# Designing a minibinder against a DUF2023 domain-containing protein

The target is a DUF2023 domain-containing protein from Azomonas macrocytogenes.

Target sequence: MAQSTYQVKPPAVACFGQYLYEYRKGVRQLFMLTMSPNEAQGMKKRLERESIDCHIQEICPTKVNLYFGRTSCVEVVRAIVNKPLYELTSEEDFILGTLLGYDIQQQCLRFLTRTGRQSQERMVIH

Starting binder: GKLEEIIAELQNDLYVFFRQNYGFLPGSLDDLKEAVEEFIEENGEYELSNGETLTSEQVRELAAFILEKFIKKRRRR

In silico complex, binder last:
Amino acid sequence: MAQSTYQVKPPAVACFGQYLYEYRKGVRQLFMLTMSPNEAQGMKKRLERESIDCHIQEICPTKVNLYFGRTSCVEVVRAIVNKPLYELTSEEDFILGTLLGYDIQQQCLRFLTRTGRQSQERMVIH
Amino acid sequence: GKLEEIIAELQNDLYVFFRQNYGFLPGSLDDLKEAVEEFIEENGEYELSNGETLTSEQVRELAAFILEKFIKKRRRR
């Protein structure tokens, strides 16, 4: 069984077109792409022409994350991705994964695994 | 590039990879190790955005460092 669907990351341009289609159909409300700063500026101009909000998060001088979608979703992104993504709290990570349209049961399971039962029991033992 | 920029880029790429392929941040070290091996097998070699290339062994070592720090930060009690 081939796993080529993700082994060769398609260019951001190719993913961008598919994501715009999904956005217009209302399937997903927030999208994230990783690309060069120059590519992100080009896509930002396209998004502005279509009145779609976006946010660019610098990762390093040659790589950024571009988030785009519903204005309320992008505003939440601006509030939480002011740090490396691995440093998001469990709550922030849950919010981001849910906004990006990943499976909600998986997001809940992930959150419970990291935080769920232990905080209450540990507070009692205090 | 500088080690800090390499770590920042790899940390982000691992996060994106985990989200895209598993739909979540891995919550256990075993899950993270398995996911890292799939990341390595996907590309064979990892090219940084500045053109530098890391061998699979270098990626594994850096990923283990990043994941251990992340897991200790979130799950150490």

All structures and outcomes here are computed, not measured, and may be mistaken.

## Helix 1 and the outlying positions

What happens with tryptophan in place of the binder's Gln20 and glutamate in place of its Ser49? In the parent, the best design so far, Gln20 grazes target Tyr102, while Ser49 hydrogen-bonds to target Thr62 and rests against Thr62 and Lys63.

Prediction: The design is inferior by the score, and its placement on the target is uncertain. A long, charged side chain may not fit where serine did, but tryptophan's bulk could also be responsible.

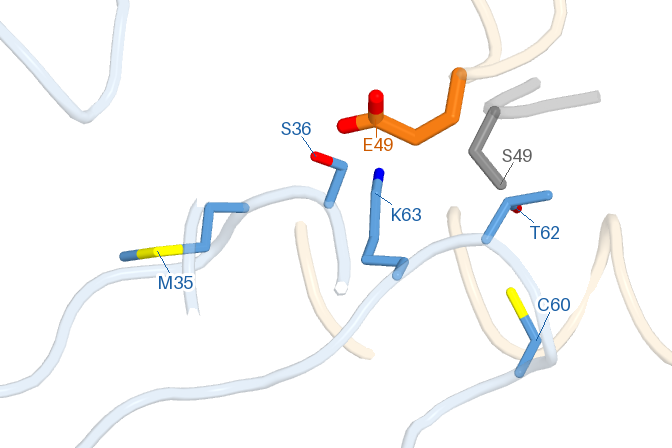
Glutamate in place of Ser49 near target Thr62 and Lys63, with the old side chain gray, the new one orange and target residues blue. Dashes in these pictures mark polar contacts in a single prediction; a bond that most other predictions lack is treated as absent in the text.

Does it matter if lysine replaces Asn43, a binder helix 2 residue with no lasting target contact?

Prediction: Expected affinity is about the same, so the parent stays. The new lysine sits near the like charge of target Lys9, while binder Lys73 gains a salt bridge to target Glu87. Flexible lysines may tolerate such proximity.

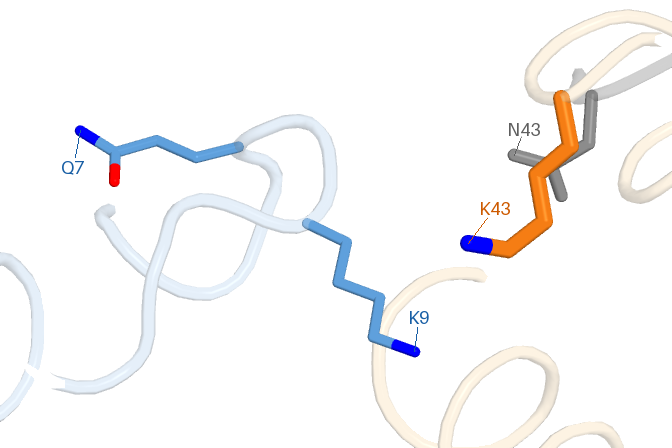
Lysine in place of Asn43, with target Gln7 and Lys9.

Can helix 1 take glutamate in place of Asp13 and alanine in place of Phe17? Asp13 forms a salt bridge with target Lys63, and Phe17 has no regular partner on the target.

Prediction: This is expected to be a much weaker binder, with no reliable bound arrangement. The salt bridge may need aspartate's shorter reach, or the phenylalanine ring may support the binder's own fold.

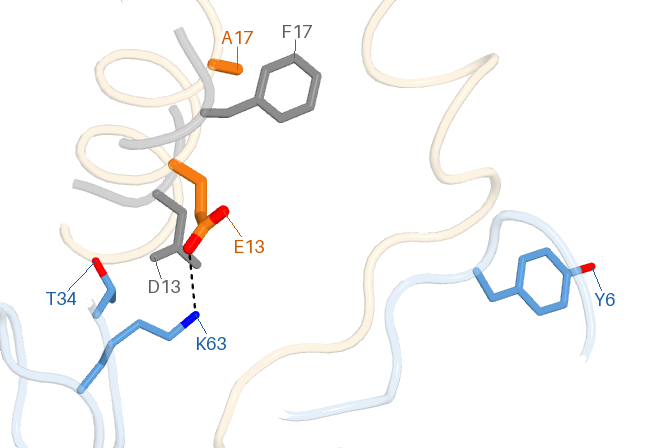
Glutamate in place of Asp13 and alanine in place of Phe17, with target Tyr6, Thr34 and Lys63.

How do two aromatics fare, phenylalanine in place of Gln20 and tyrosine in place of Arg74? Gln20 only brushes target Tyr102, and Arg74, in helix 3, lies against target Arg114.

Prediction: Predicted affinity falls. Phe20 meets target Tyr6 and Tyr102, and Tyr74 hydrogen-bonds to Arg114, but the binder shifts. Its loop loses the Gly23 backbone bond to target Gln107 and the packing of Phe24 and Leu25 on target Arg110, which may cost more than the rings gain.

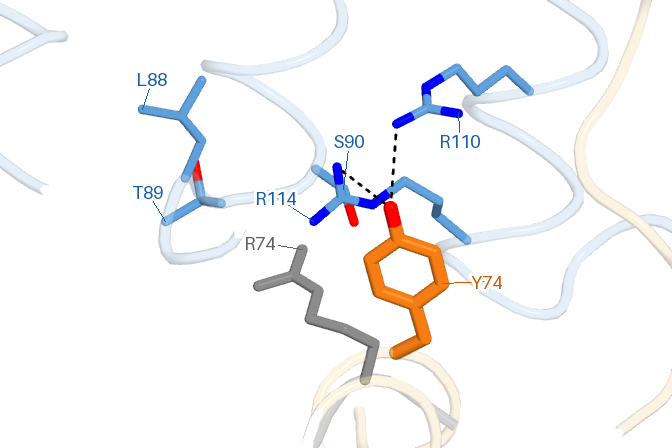
Tyrosine in place of Arg74, with target Thr89, Arg110 and Arg114.

## The loop after helix 1 and the binder's tail

What about serine in place of Leu25? This loop leucine contacts target Tyr86 and Arg110, and its backbone hydrogen-bonds to Arg110.

Prediction: Predicted affinity rises, and this design becomes the parent. Ser25 now lies against target Arg114. A small polar residue plausibly suits these charged surroundings better than a greasy one.

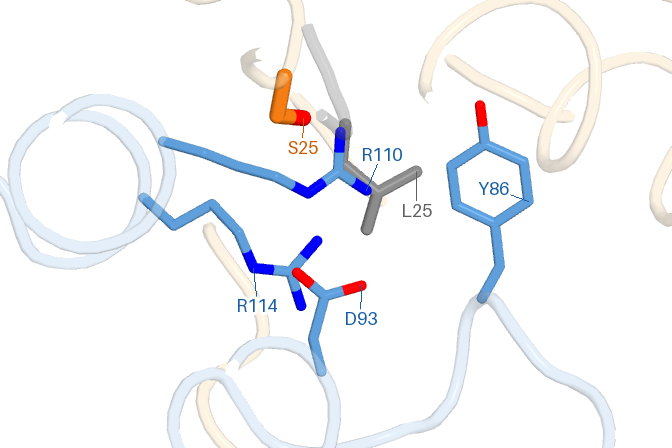
Serine in place of Leu25, with target Tyr86, Asp93, Arg110 and Arg114.

Is anything altered by arginine in place of Lys69, a helix 3 residue that keeps no hold on the target?

Prediction: The change is predicted to be harmless but is not kept. Arginine preserves the charge and likewise finds no steady partner.

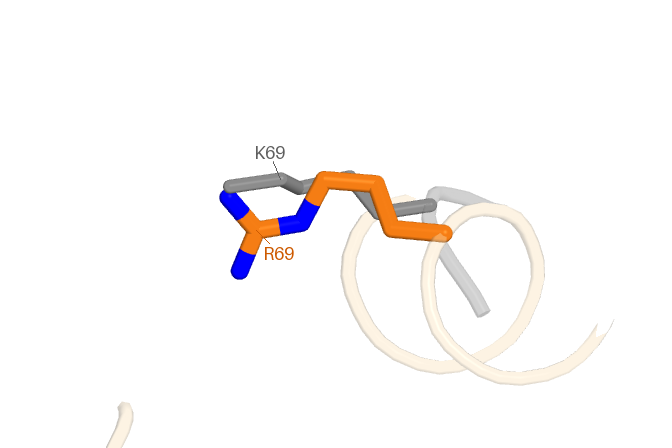
Arginine in place of Lys69, with no target residue close enough to draw.

What follows from tryptophan in place of Phe18, threonine in place of Ser25 and lysine in place of Arg77? The old residues touch target Tyr86, Arg114 and Thr89, respectively.

Prediction: A weaker binder is expected. Trp18 still meets Tyr86 and Thr25 hydrogen-bonds to target Arg110, but Lys77 lets go of the target. The binder moves, and its Phe24 leaves Arg110. Added bulk at 18 or 25 may displace the loop, though no change is isolated.

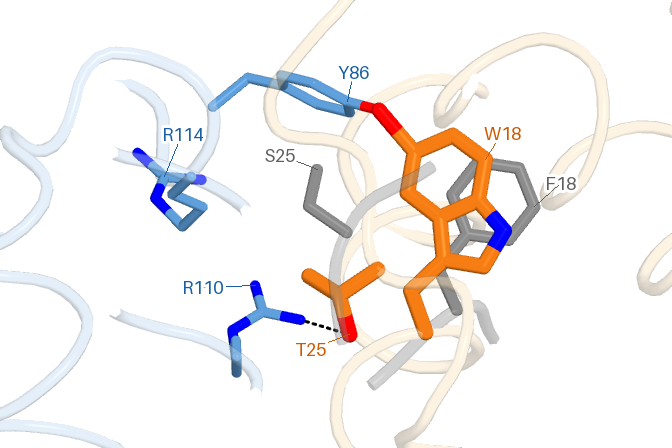
Threonine in place of Ser25 and tryptophan in place of Phe18, with target Tyr86, Arg110 and Arg114.

## Along the face of helix 1

How does the design respond to isoleucine in place of both Glu9 and Arg74? Glu9 lies against target Cys60 and forms a salt bridge with Lys63, while Arg74 skims target Thr113 and Arg114.

Prediction: Predicted affinity is lower. Both isoleucines pack against those same neighbors, but the salt bridge is gone. The binder shifts, gaining contacts such as Val16 with target Met32, while Ser49 loses its bond to target Thr62 and Leu67 leaves target Tyr86. The missing charge pair is a plausible cause, though position 74 may contribute.

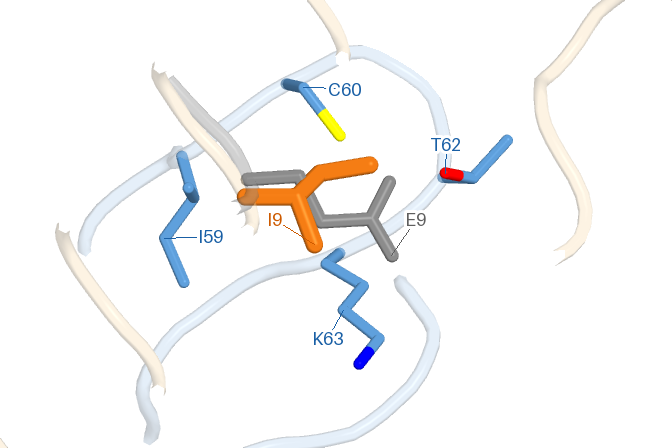
Isoleucine in place of Glu9, with target Cys60 and Lys63.

And valine in place of Glu5, which rests on target Pro61 near the start of helix 1?

Prediction: The score is essentially level, and the parent remains. Val5 makes only light contact with target Cys60 and Pro61, and binder Tyr15 gains packing on target Asp93. Position 5 seems not to need a charge.

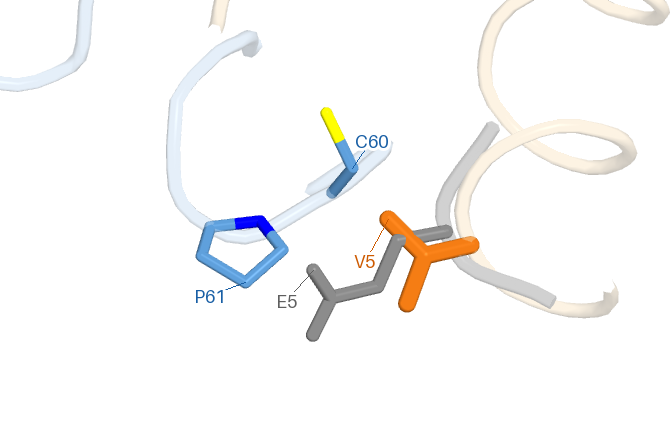
Valine in place of Glu5, with target Cys60 and Pro61.

What comes of phenylalanine in place of Tyr15, threonine in place of Glu47 and arginine in place of Lys69? Tyr15 sits against target Leu85 and Tyr86 and hydrogen-bonds to Asp93. The other two have no consistent target contact.

Prediction: The design is superior by the score, and all three changes carry forward. Phe15 keeps the ring's packing, while Thr47 and Arg69 remain unengaged. As the binder resettles, its Val16 reaches target Met32 and its Ser25 backbone bonds to Asp93. Binder Arg19 meets target Leu96 and moves away from the like charge of Arg110, giving up hydrogen bonds to Gln107 and the Asp93 backbone. Removing the hydroxyl may permit this fit, but Thr47 could matter too; Arg69 alone was neutral.

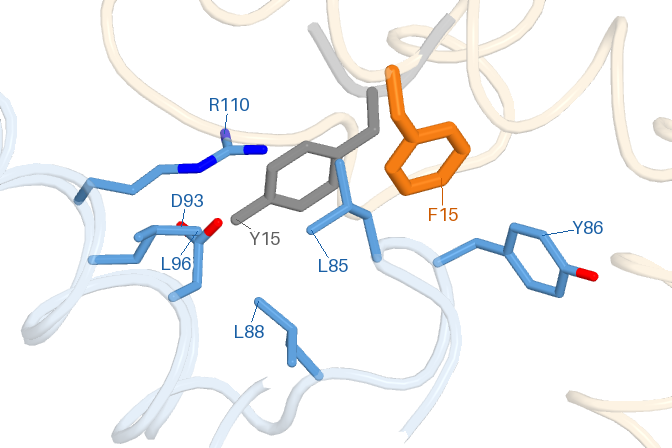
Phenylalanine in place of Tyr15, with target Leu85, Tyr86, Asp93 and Leu96.

## The binder's ends and its charged contacts

Does glutamine in place of Arg77 make a difference? In this parent, the terminal arginine has no stable contact with the target.

Prediction: Predicted affinity hardly moves, and the change is set aside. Gln77 grazes target Thr89, and binder Arg74 comes near the like charge of target Arg114. The tip of the tail appears to contribute little.

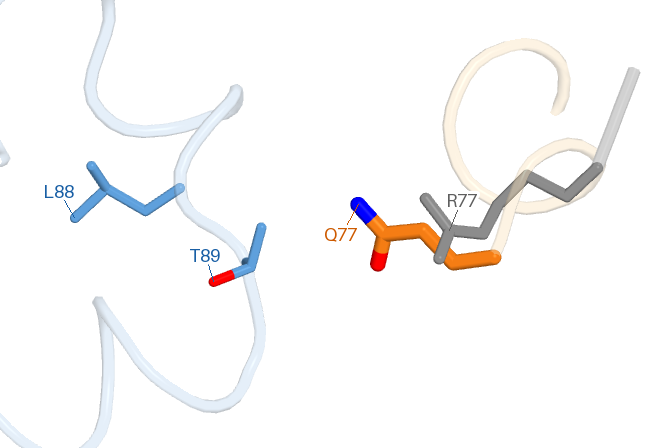
Glutamine in place of Arg77, with the old binder laid onto the new pose, beside target Leu88 and Thr89.

What if glutamine in place of Arg77 comes with aspartate in place of Glu5 and leucine in place of Tyr46? Glu5 contacts target Pro61, the strand residue Tyr46 brushes target Lys63, and Arg77 is unengaged.

Prediction: Predicted affinity falls sharply, and no dependable complex emerges. Since Gln77 alone was neutral, suspicion rests on the other two changes, which this design cannot separate.

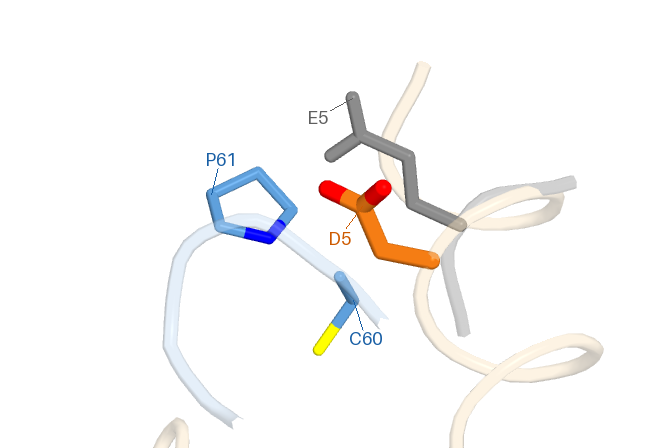
Aspartate in place of Glu5, with target Cys60 and Pro61.

How does methionine in place of Gly27 fare, again with glutamine in place of the unengaged Arg77? The loop glycine lightly touches target Arg110 and Arg114.

Prediction: The pair is predicted to be harmful. Met27 lies against target Ser90 and Arg114, Gln77 finds no partner, and binder Ser25 switches its backbone bond from Arg110 to Arg114. Methionine is the likely cause, perhaps because the loop needs glycine's small size or backbone freedom.

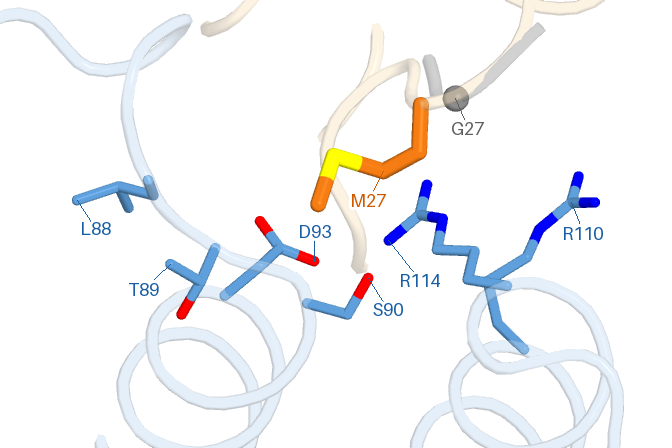
Methionine in place of Gly27, with target Ser90, Arg110 and Arg114.

What happens with arginine in place of Glu9, the helix 1 residue that touches target Cys60 and pairs with Lys63?

Prediction: A far weaker binder is expected, with no trustworthy placement. Reversing the charge probably turns attraction to Lys63 into repulsion. This agrees with the milder decline of the design that put neutral isoleucine here.

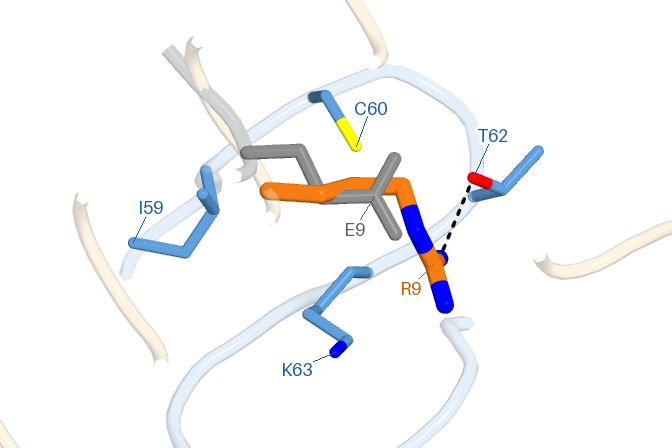
Arginine in place of Glu9, with target Cys60 and Lys63.

Does the length of an acid matter, with aspartate in place of Glu5 and glutamate in place of Asp31? Glu5 rests on target Pro61, and Asp31, in helix 2, forms a salt bridge with target Arg110.

Prediction: Predicted affinity is higher, and both changes pass into the new parent. Asp5 contacts target Cys60 as well as Pro61, and Glu31 keeps the salt bridge, perhaps at a more comfortable reach. Either could be responsible. Because Asp5 is tolerated here, Leu46 becomes the likelier cause of the earlier sharp fall, possibly by disturbing the binder's fold.

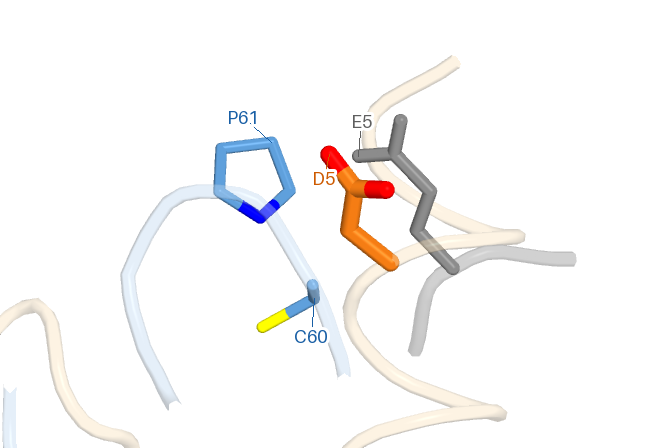
Aspartate in place of Glu5, with target Cys60 and Pro61.

## Around the target's Arg110 and Lys9

What results from serine in place of Phe24, methionine in place of Gly27 and histidine in place of Asn43? Phe24 lies on target Arg110, Gly27 skims Arg110 and Arg114, and Asn43 now hydrogen-bonds to target Lys9.

Prediction: By the score, this design is inferior. Ser24 hydrogen-bonds to both arginines, Met27 packs on them and on target Thr113, and the backbones of binder Ser25 and Pro26 bond to Arg114. His43 loses Lys9. The new bonds may not repay the loss of the aromatic ring, the glycine or the Lys9 contact.

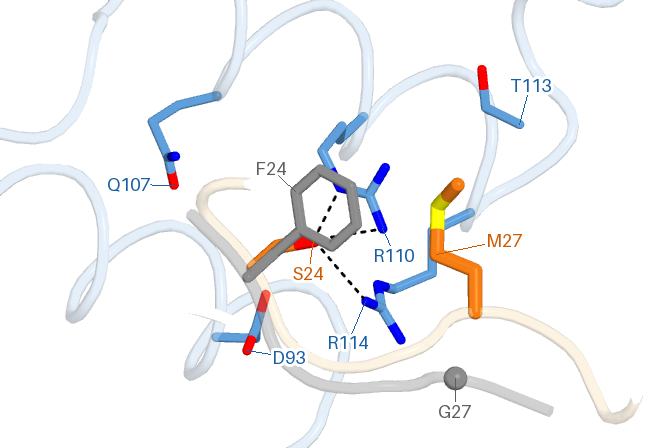
Serine in place of Phe24 and methionine in place of Gly27, with target Arg110, Thr113 and Arg114.

What about alanine in place of Gln20, which makes glancing contact with target Lys9 and Tyr102?

Prediction: Affinity is expected to stay about level, and glutamine is retained. Ala20 still brushes Tyr102, suggesting that the longer side chain adds little.

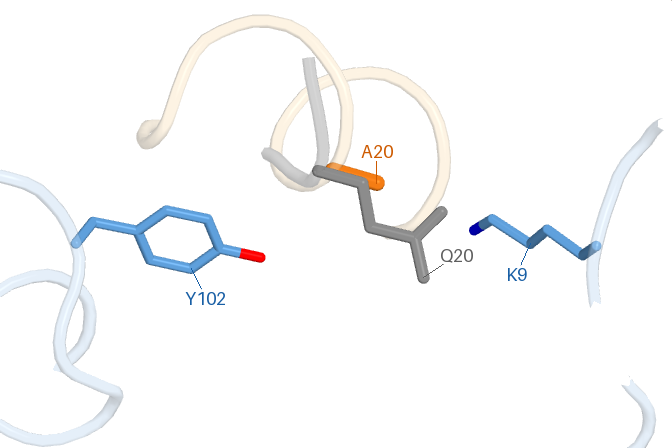
Alanine in place of Gln20, with target Lys9 and Tyr102.

How does glutamate in place of Gln11 combine with methionine in place of Gly27 and histidine in place of Asn43? Gln11 rests on target Tyr86, Gly27 grazes target Arg110 and Arg114, and Asn43 bonds to target Lys9.

Prediction: Predicted affinity falls. Glu11 keeps Tyr86, Met27 spreads across target Leu88, Thr89, Asp93 and Arg114, and His43 merely brushes target Tyr6. Binder Glu31 gains a salt bridge to Arg114, while Ser25 again trades its Arg110 backbone bond for one to Arg114. Met27 is a recurring suspect, though not isolated here.

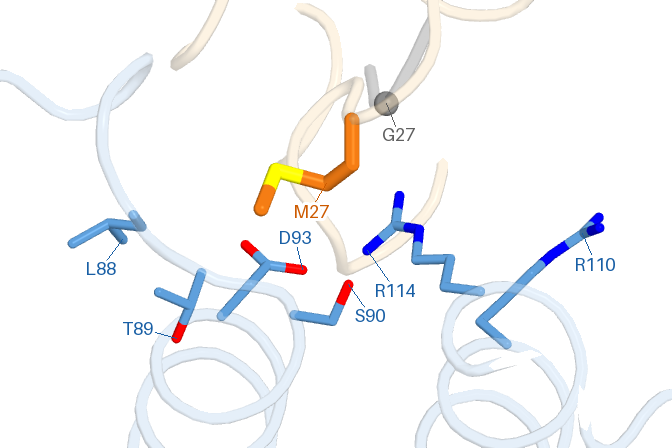
Methionine in place of Gly27, with target Leu88, Thr89, Asp93 and Arg114.

What if serine in place of Phe24 and methionine in place of Gly27 come with serine in place of Glu45? Phe24 contacts target Arg110, Gly27 skims Arg110 and Arg114, and the loop residue Glu45 has no steady partner.

Prediction: The combination is expected to be a weaker binder. Ser24 hydrogen-bonds to Arg110, Met27 meets both arginines and target Thr113, and Ser45 stays unengaged. As in every design with Met27, the binder's Ser25 backbone gains a bond to Arg114, hinting at a less favorable loop arrangement.

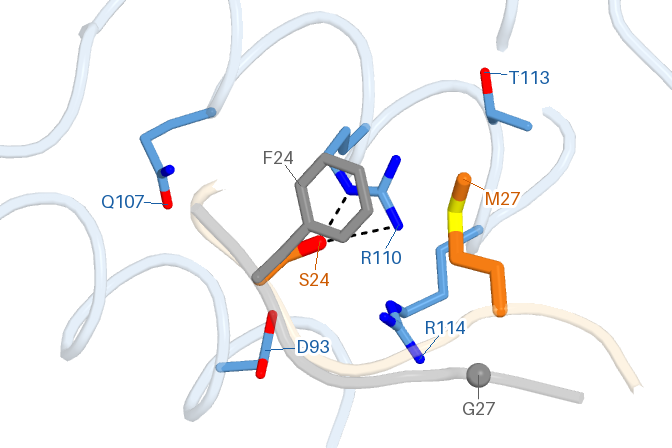
Serine in place of Phe24 and methionine in place of Gly27, with target Arg110, Thr113 and Arg114.

## The interface as a whole

The best design carries Asp5, Phe15, Ser25, Glu31, Thr47 and Arg69. It is far superior to the start by the score, and its interface is predicted with confidence.

Final binder: GKLEDIIAELQNDLFVFFRQNYGFSPGSLDELKEAVEEFIEENGEYTLSNGETLTSEQVRELAAFILERFIKKRRRR

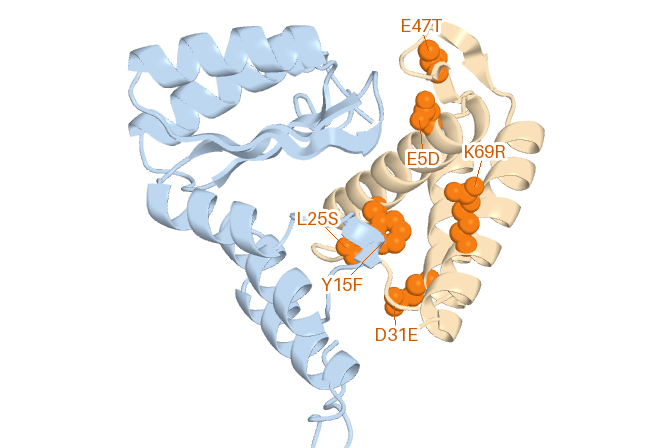
The final complex, with the target pale blue, the binder pale orange and side chains that differ from the start as orange spheres.

The predictions favor a first helix with acids at 9 and 13 facing target Lys63, and a nonpolar middle, with Phe15 against target Leu85 and Tyr86 and Val16 against Met32. Never varied, binder Asn12 bonds to target Asn65, and binder Arg19 pairs with target Asp93 while lying on Leu96 and Tyr102.

In the following loop, they favor Phe24 on target Arg110, a small polar Ser25 bonding to Asp93 and Arg110, and glycine at 27. An acid at 31 also pairs with Arg110, and a small serine at 49 bonds to target Thr62. Binder positions 5, 69 and 77 appear tolerant.

The predictions argue most clearly against a positive charge at 9, and then against methionine at 27. Designs with large rings at 20, or with Phe17, Phe24 or Tyr46 replaced, also scored lower, though always alongside other changes. Extra contacts often came with lower predicted affinity, so additions that disturb the loop beside the target's arginines are best avoided.